Target, acylphosphatase: MLSRVHIFISGRVQGVFFRSFTRKTAIQLGICGWVRNLRDGRVEVLAEGEKEVLEKFIKKLQIGPEYSKVDDLDITWEDYLGVFKQFIIRY

Starting nanobody binder, numbered sequentially rather than by an antibody scheme: QLQLVESGGGLVQAGGSLRLSCTASGSTYAMGWFRQGPGKEREFVASIRWSDGATYYVDSVKGRFTISRDNAKNTLYLQMNSLKSEDTAVYYCAAALDEDDPGKHHWGKGTRVTVSS

Here is the predicted structure of the unmutated complex.
């Protein structure tokens, strides 16, 4: 089932290569979308793909890169529309 | 506000064909079709992205349904062939206005398709 997921990630997630980790993980899983830092210290992700693959992606984001600490993921499932060509970092 | 108007729904015998249309009142970045069958959640059917013409289909309709667009008319089509009773649903047109919008898609009111045995 194709789906879309919108995620807000809280914790020590900025300045620890979280966006780079997210993009590399998304590419390996074949997921398209984007990741960005928010001014409030969170990381925001919007991604489209097969629901099962998106669930694997979420599990990897819950772990994060080595020096991160993920305190919470706020996850909203949305409708797939095939919007994204690739996975990018937005600034 | 963007408006999406669907048409082309109706009653058809199994094995038959229908063509759905959806006219957008303005420019869109991507458009697609969703459907909601009796007692079911709304599901993705097909979409097309304007920038590169990429198309996507749910597996259950591959080879039977074709999504297309007439750019001059701002109109989205869904050609539905070899219709089955499980294709019975209200079909909704949906649109995204840009690639960066994390918000909700825009939705039409829907057009009903009933496939009889």
């Amino acid at each position: 089932m194709l789906s879309r997921v919108h995620i807000f990630i809280s914790g020590r997630v900025q300045g620890v290569f979280f966006r780079s980790f997210t993009r590399k993980t998304a590419i390996q899983l074949g997921i398209c979308g984007w990741v960005r830092n928010l001014r409030d210290g969170r990381v925001e992700v919007l991604a489209e793909g097969e629901k099962e693959v998106l669930e694997k992606f979420i599990k990897k984001l819950q772990i994060g890169p080595e020096y991160s600490k993920v305190d919470d993921l706020d996850i909203t499932w949305e409708d797939y529309l095939g919007v994204f060509k690739q996975f990018i970092i937005r600034y | 506000q963007l408006q999406l108007v669907e048409s082309g729904g109706g009653l058809v015998q199994a094995g038959g064909s229908l063509r759905l249309s959806c006219t957008a009142s303005g420019s869109t970045y991507a458009m697609g079709w969703f459907r909601q069958g009796p007692g079911k959640e709304r599901e993705f059917v097909a979409s097309i992205r304007w920038s590169d013409g990429a198309t996507y289909y749910v597996d259950s309709v591959k080879g039977r349904f074709t999504i297309s667009r007439d750019n001059a008319k701002n109109t989205l089509y869904l050609q539905m062939n070899s219709l089955k009773s499980e294709d019975t649903a209200v079909y909704y047109c949906a649109a995204a206005l840009d690639e960066d919008d994390p918000g909700k898609h825009h939705w039409g009111k829907g057009t009903r398709v009933t496939v009889s045995s």

Effects on binding are read from predicted complexes, so structures and outcomes alike are computed, not measured.

## Round 1

Q: What does H105I do to the starting binder, which has no reliably predicted pose?

A: It ranks lower. The variant cannot be placed reliably either, so contacts offer no explanation.

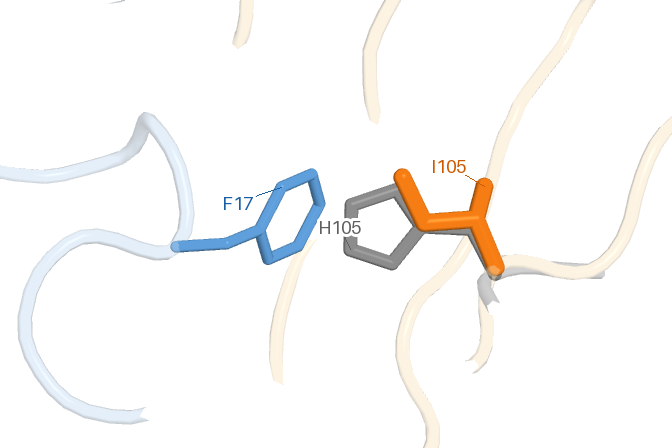
H105I near target Phe17, with the old binder laid onto the new pose (old side chain gray, new orange, target residues blue). Here and below, any dashes link polar atoms that lie close in one sampled model; the text goes by what most predictions agree on, which may be fewer bonds.

## Round 2

Q: How do A30V and E99P fare, at binder positions with no established contacts?

A: The pair is computed to be unfavorable. Valine adds bulk and proline restricts the backbone, but with the pose still uncertain, neither can be blamed.

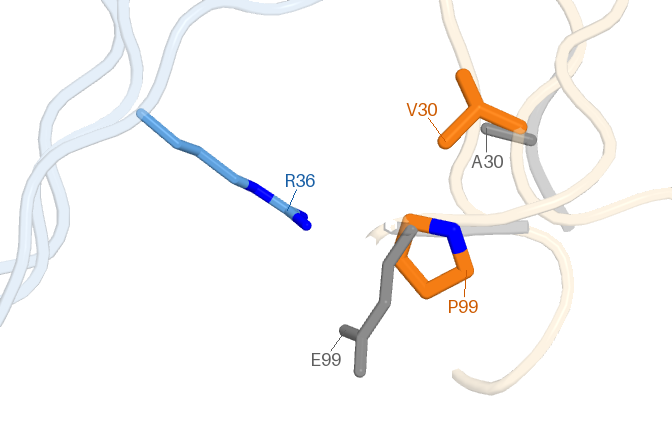
E99P and A30V with target Arg36, the old binder laid onto the new pose.

## Round 3

Q: What if A95K and G103R put long, positive side chains at two small binder residues with unknown partners?

A: The modelled interaction gets weaker. No dependable pose emerges to show why.

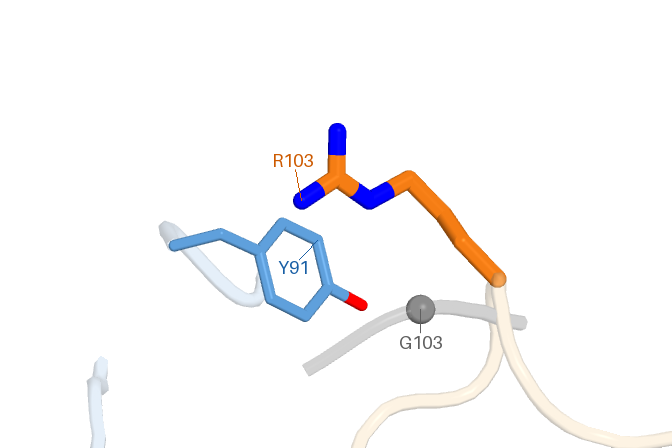
G103R near target Tyr91, the old binder laid onto the new pose.

## Round 4

Q: What follows when E99V alone removes the charge of binder Glu99, whose contacts are uncertain?

A: This is predicted to impair binding, so the starting design remains the current lead. The binder's placement is still unresolved.

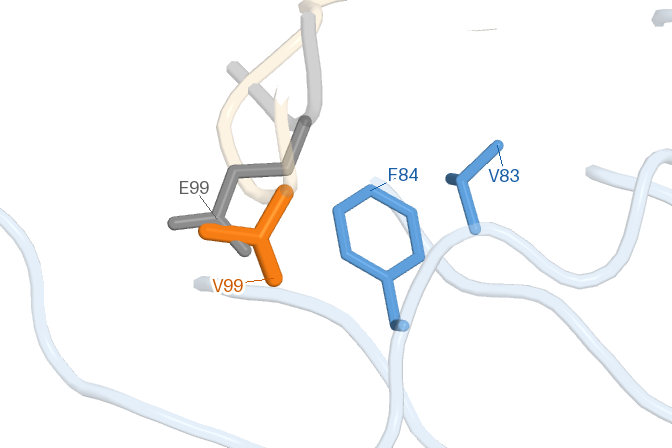
E99V with target Val83 and Phe84.

## Round 5

Q: What does P102K do, replacing a rigid binder proline that has no established partner?

A: It ranks higher and becomes the current lead. A credible pose appears, with binder Lys102 against target Trp34. Its long, flexible side chain may suit the aromatic surface despite the like charge of target Arg36 nearby.

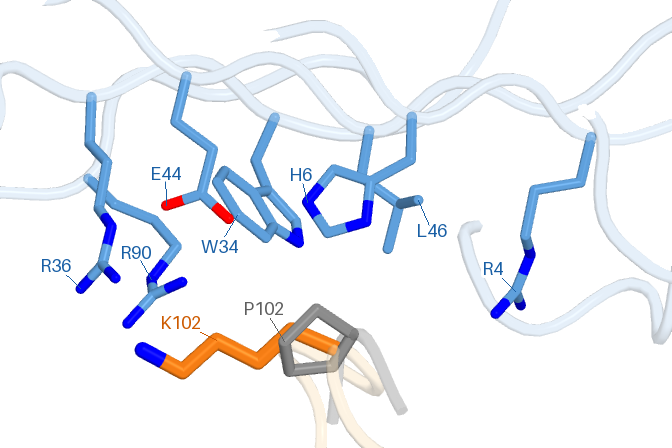
P102K with target Trp34, Arg36 and their neighbors.

## Round 6

Q: Binder Ala30 rests on target Leu81, and binder Ser51 grazes target Lys85. What comes of A30Q with S51G?

A: The modelled interaction gets much weaker, and the pose becomes unreliable. Glutamine may crowd the leucine, or glycine may loosen its loop.

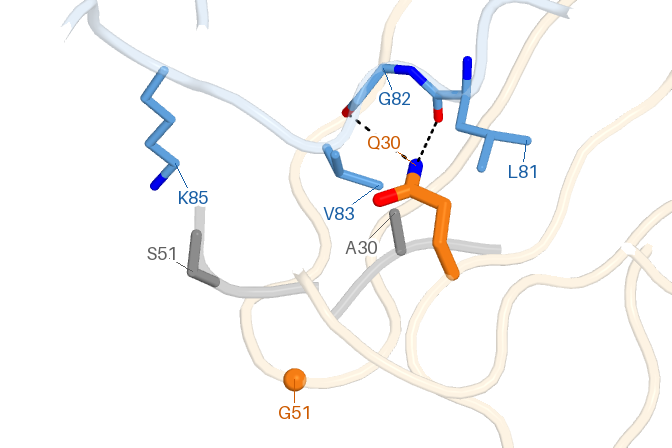
A30Q and S51G with target Leu81, Gly82, Val83 and Lys85.

## Round 7

Q: Binder Tyr56 lies against target Tyr80 and Gly82, while binder Asp100 forms a salt bridge with target Arg90 and a backbone hydrogen bond to target Trp34. How do Y56L and D100I fare?

A: They rank lower. Binder Ile100 keeps the backbone bond and touches both partners, but cannot form the salt bridge. Binder Leu56 misses target Gly82, and binder Ala30 leaves target Leu81, so reduced packing may contribute.

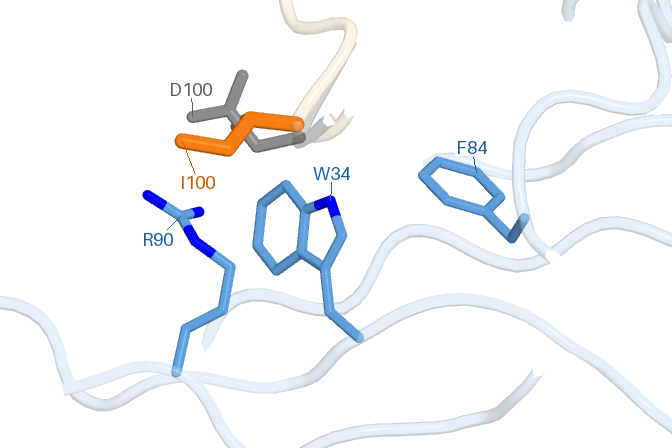
D100I with target Trp34, Phe84 and Arg90.

## Round 8

Q: Binder Asp101 holds target Arg4 by a salt bridge and a backbone hydrogen bond, and binder Lys102 leans on target Trp34. What about D101Y with K102S?

A: The pair is computed to be strongly unfavorable and leaves no trustworthy pose. A bulky ring beside target Arg4 or the shorter reach of serine could be responsible.

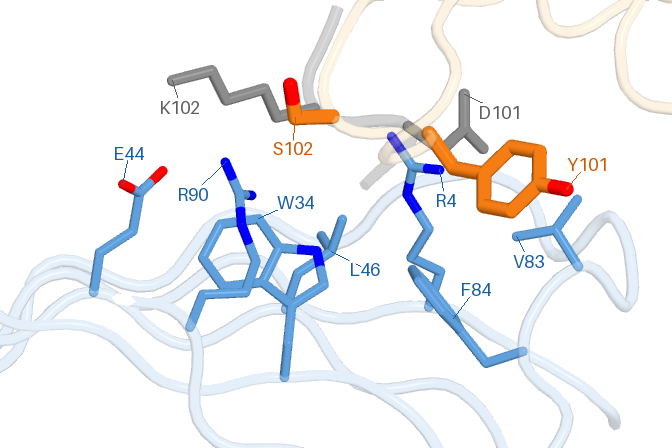
D101Y and K102S with target Arg4, Trp34 and their neighbors.

## Round 9

Q: Binder Ala95 and Ala96 just brush target Leu81, the latter also target Val83. What do A95E and A96Y do?

A: The variant ranks far lower and cannot be placed with confidence. These positions may lack room for a charge or a large ring.

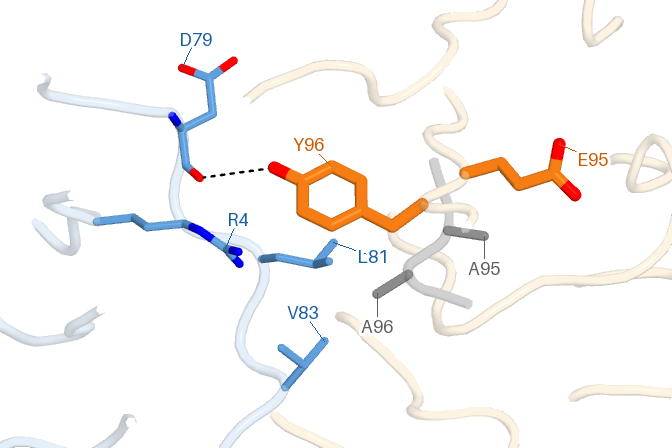
A96Y and A95E with target Arg4, Asp79, Leu81 and Val83.

## Round 10

Q: Binder Asp100 pairs its charge with target Arg90. What happens with D100Y alone?

A: The modelled interaction gets stronger, and the mutation joins P102K in the current lead. Binder Tyr100 keeps the backbone bond to target Trp34 and lies against Arg90, suggesting that a ring can more than replace the salt bridge. Elsewhere, binder His105 gains contact with target Asp79, while binder Ala30 loses target Leu81.

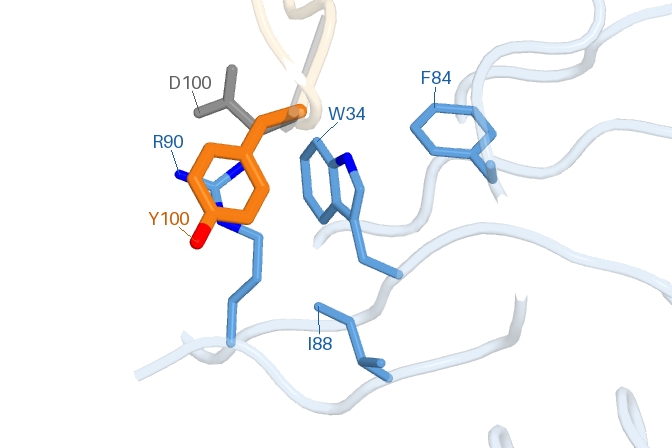
D100Y with target Trp34, Phe84, Ile88 and Arg90.

## Round 11

Q: Binder Tyr100 touches target Arg90, and binder Asp101 pairs with target Arg4. What if Y100D and D101Y swap them?

A: The swap is predicted to impair binding severely. The salt bridge to target Arg90 returns, but binder Tyr101 trades the salt bridge and backbone bond with target Arg4 for a side-chain hydrogen bond. The drop exceeds that from simply undoing round 10, suggesting that tyrosine fits position 101 poorly.

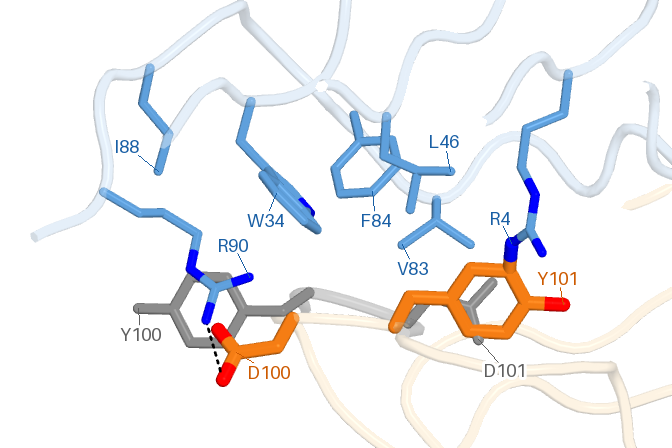
D101Y and Y100D with target Arg4, Trp34, Arg90 and their neighbors.

## Round 12

Q: Binder Asp101 pairs with target Arg4, and binder Lys102 sits near the positive target Arg36. What results from D101Q with K102P?

A: The pair is computed to be favorable and enters the current lead. Binder Gln101 keeps the backbone bond to target Arg4, and the restored Pro102 nestles against target His6 and Leu46. Binder Gly103 and His105 gain hydrogen bonds to target Glu78 and Asp79 respectively, though His105 loses its bond to Arg4. New packing and less repulsion may both help. Since lysine outranks proline in round 5, proline's value probably depends on its neighbors.

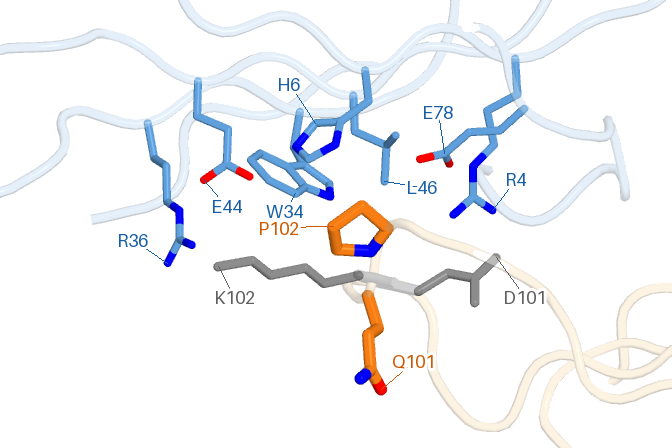
K102P and D101Q with target Arg4, His6, Arg36, Leu46 and their neighbors.

## Round 13

Q: Binder Ser47 hydrogen-bonds to the backbone of target Leu81, and binder Asp98 skims target Val83. How do S47D and D98E fare?

A: They rank far lower, with no reliable pose. A carboxylate may be poorly tolerated in serine's close-fitting site, although D98E could also contribute.

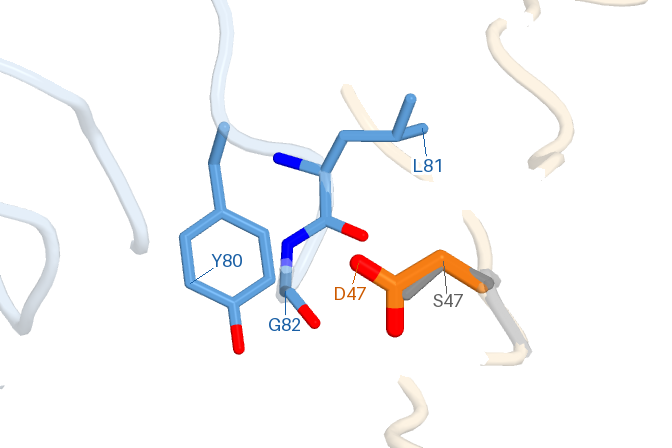
S47D with target Tyr80, Leu81 and Gly82, the variant laid onto the earlier pose.

## Round 14

Q: The backbones of binder Tyr100 and Gln101 bond to target Trp34 and Arg4 respectively. What do Y100D and Q101T change?

A: Predicted binding is about the same, and the current lead stays. Binder Asp100 forms a salt bridge with target Arg90, while binder Thr101 makes only glancing contact. Binder Glu99 takes over the backbone bond to Trp34 and meets target Phe84, perhaps offsetting the losses.

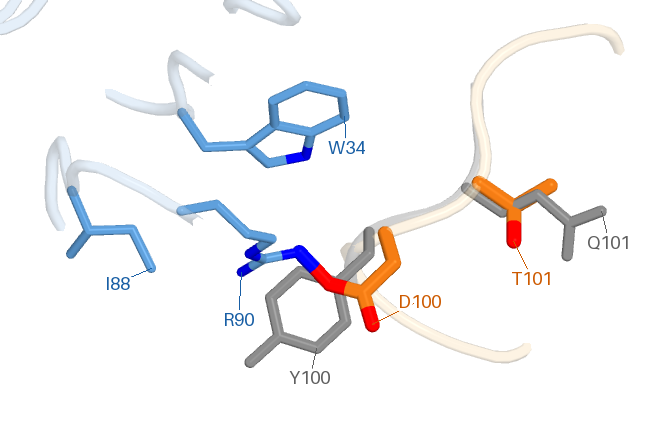
Y100D and Q101T with target Trp34, Ile88 and Arg90.

## Round 15

Q: Binder Glu99 only grazes target Trp34, Val83 and Phe84, while binder Tyr100 rests on target Arg90. What about E99M with Y100W?

A: Together they are predicted to improve binding, and both are carried forward. Binder Met99 supplies the backbone bond to target Trp34 and presses against Phe84. Binder Trp100 spans target Trp34, Ile88 and Arg90, with a backbone bond to the last. Fuller coverage of this largely nonpolar patch probably helps, though neither mutation is tested alone.

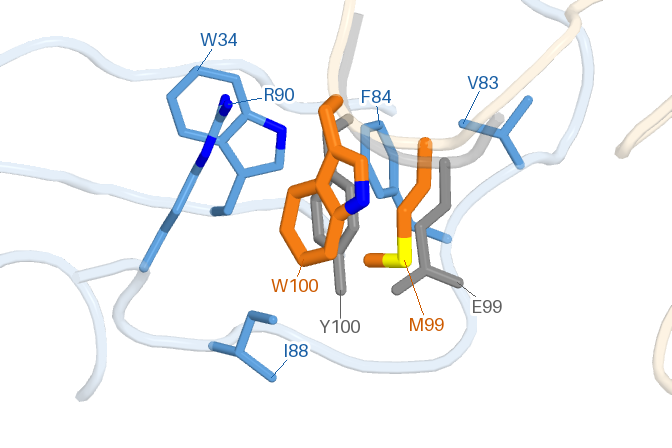
Y100W and E99M with target Trp34, Val83, Phe84, Ile88 and Arg90.

## Round 16

Q: Binder Tyr29 lies against target Val83. What does Y29R do?

A: The modelled interaction is essentially unchanged, and the mutation is not kept. Binder Arg29 retains that contact and hydrogen-bonds to the valine's backbone, while binder Ala30 also reaches it. Either long side chain seems adequate here.

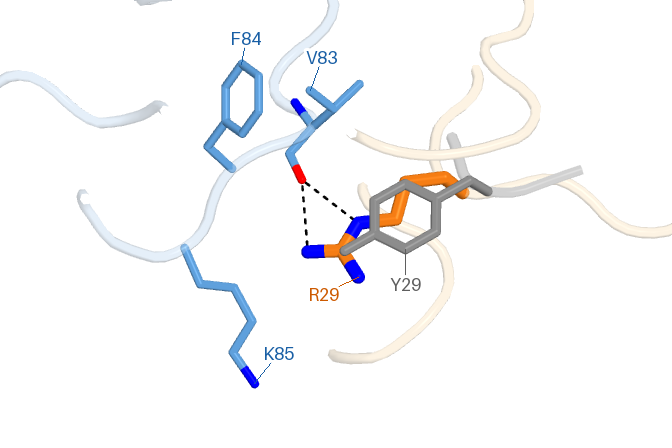
Y29R with target Val83, Phe84 and Lys85.

## Round 17

Q: Binder Arg49 hydrogen-bonds to the backbones of target Gly82 and Phe84 and touches Val83 and Lys85. How does R49K compare?

A: It is computed to be strongly unfavorable. Binder Lys49 scarcely reaches target Gly82. Since the charge is preserved, arginine's broad array of hydrogen-bond donors is probably what matters.

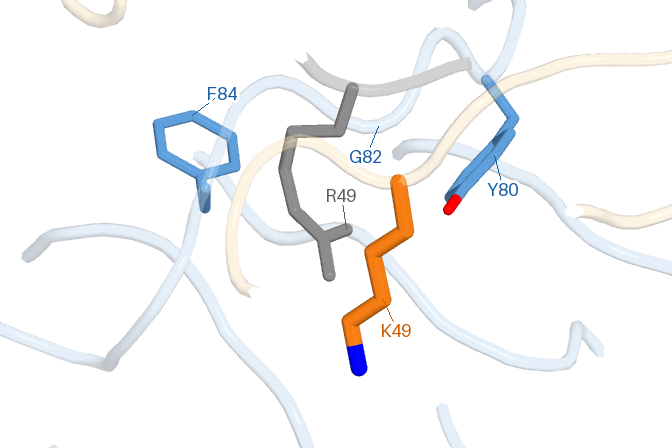
R49K with target Tyr80, Gly82 and Phe84, the old binder laid onto the new pose.

## Round 18

Q: Binder Pro102 sits against target His6 and Leu46. What follows from P102I?

A: The modelled interaction gets much weaker. Binder Ile102 contacts target Trp34 instead, binder Met99 and Trp100 lose their backbone bonds, and Met99 leaves target Phe84. Proline probably holds this version of the loop in shape.

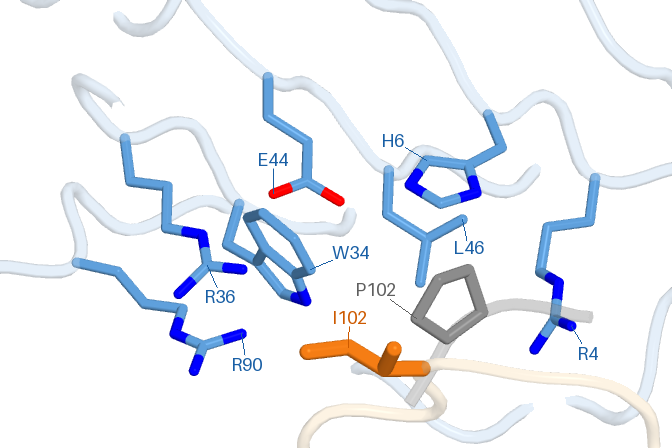
P102I with target His6, Trp34, Leu46 and their neighbors.

## What the predictions favor

The best design comes from round 15. It differs from the start by E99M, D100W and D101Q, ranks far higher and has a confidently predicted interface.

Its sequence: QLQLVESGGGLVQAGGSLRLSCTASGSTYAMGWFRQGPGKEREFVASIRWSDGATYYVDSVKGRFTISRDNAKNTLYLQMNSLKSEDTAVYYCAAALDMWQPGKHHWGKGTRVTVSS

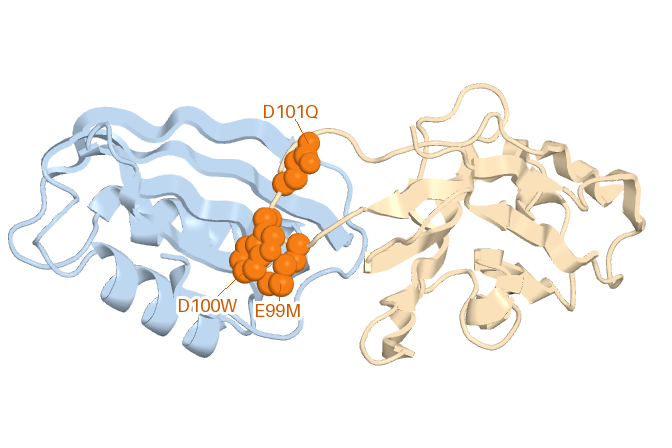
The final complex, with the target pale blue, the binder pale orange and side chains that differ from the start as orange spheres.

The predictions favor a binder that grips the target loop from Asp79 to Lys85. Binder Arg49 and the small Ser47 hydrogen-bond to its backbone, binder Arg42 forms a salt bridge with its Asp79, and binder Tyr29, Ala30, Phe34, Phe44, Tyr56, His105 and Trp107 line it with mostly aromatic surface.

Around target Trp34, Phe84, Ile88 and Arg90, they favor a nonpolar methionine at binder position 99 together with a large aromatic at 100. In that setting, binder Pro102 suits target His6 and Leu46, while the backbone of binder Gly103 bonds to target Arg4 and Glu78. Salt bridges from binder positions 100 and 101 appear dispensable.

On the binder, the predictions disfavor lysine at 49, tyrosine at 101 and isoleucine at 102. Larger or charged residues at 30, 47, 95 and 96 also look risky, though that evidence comes only from paired mutations.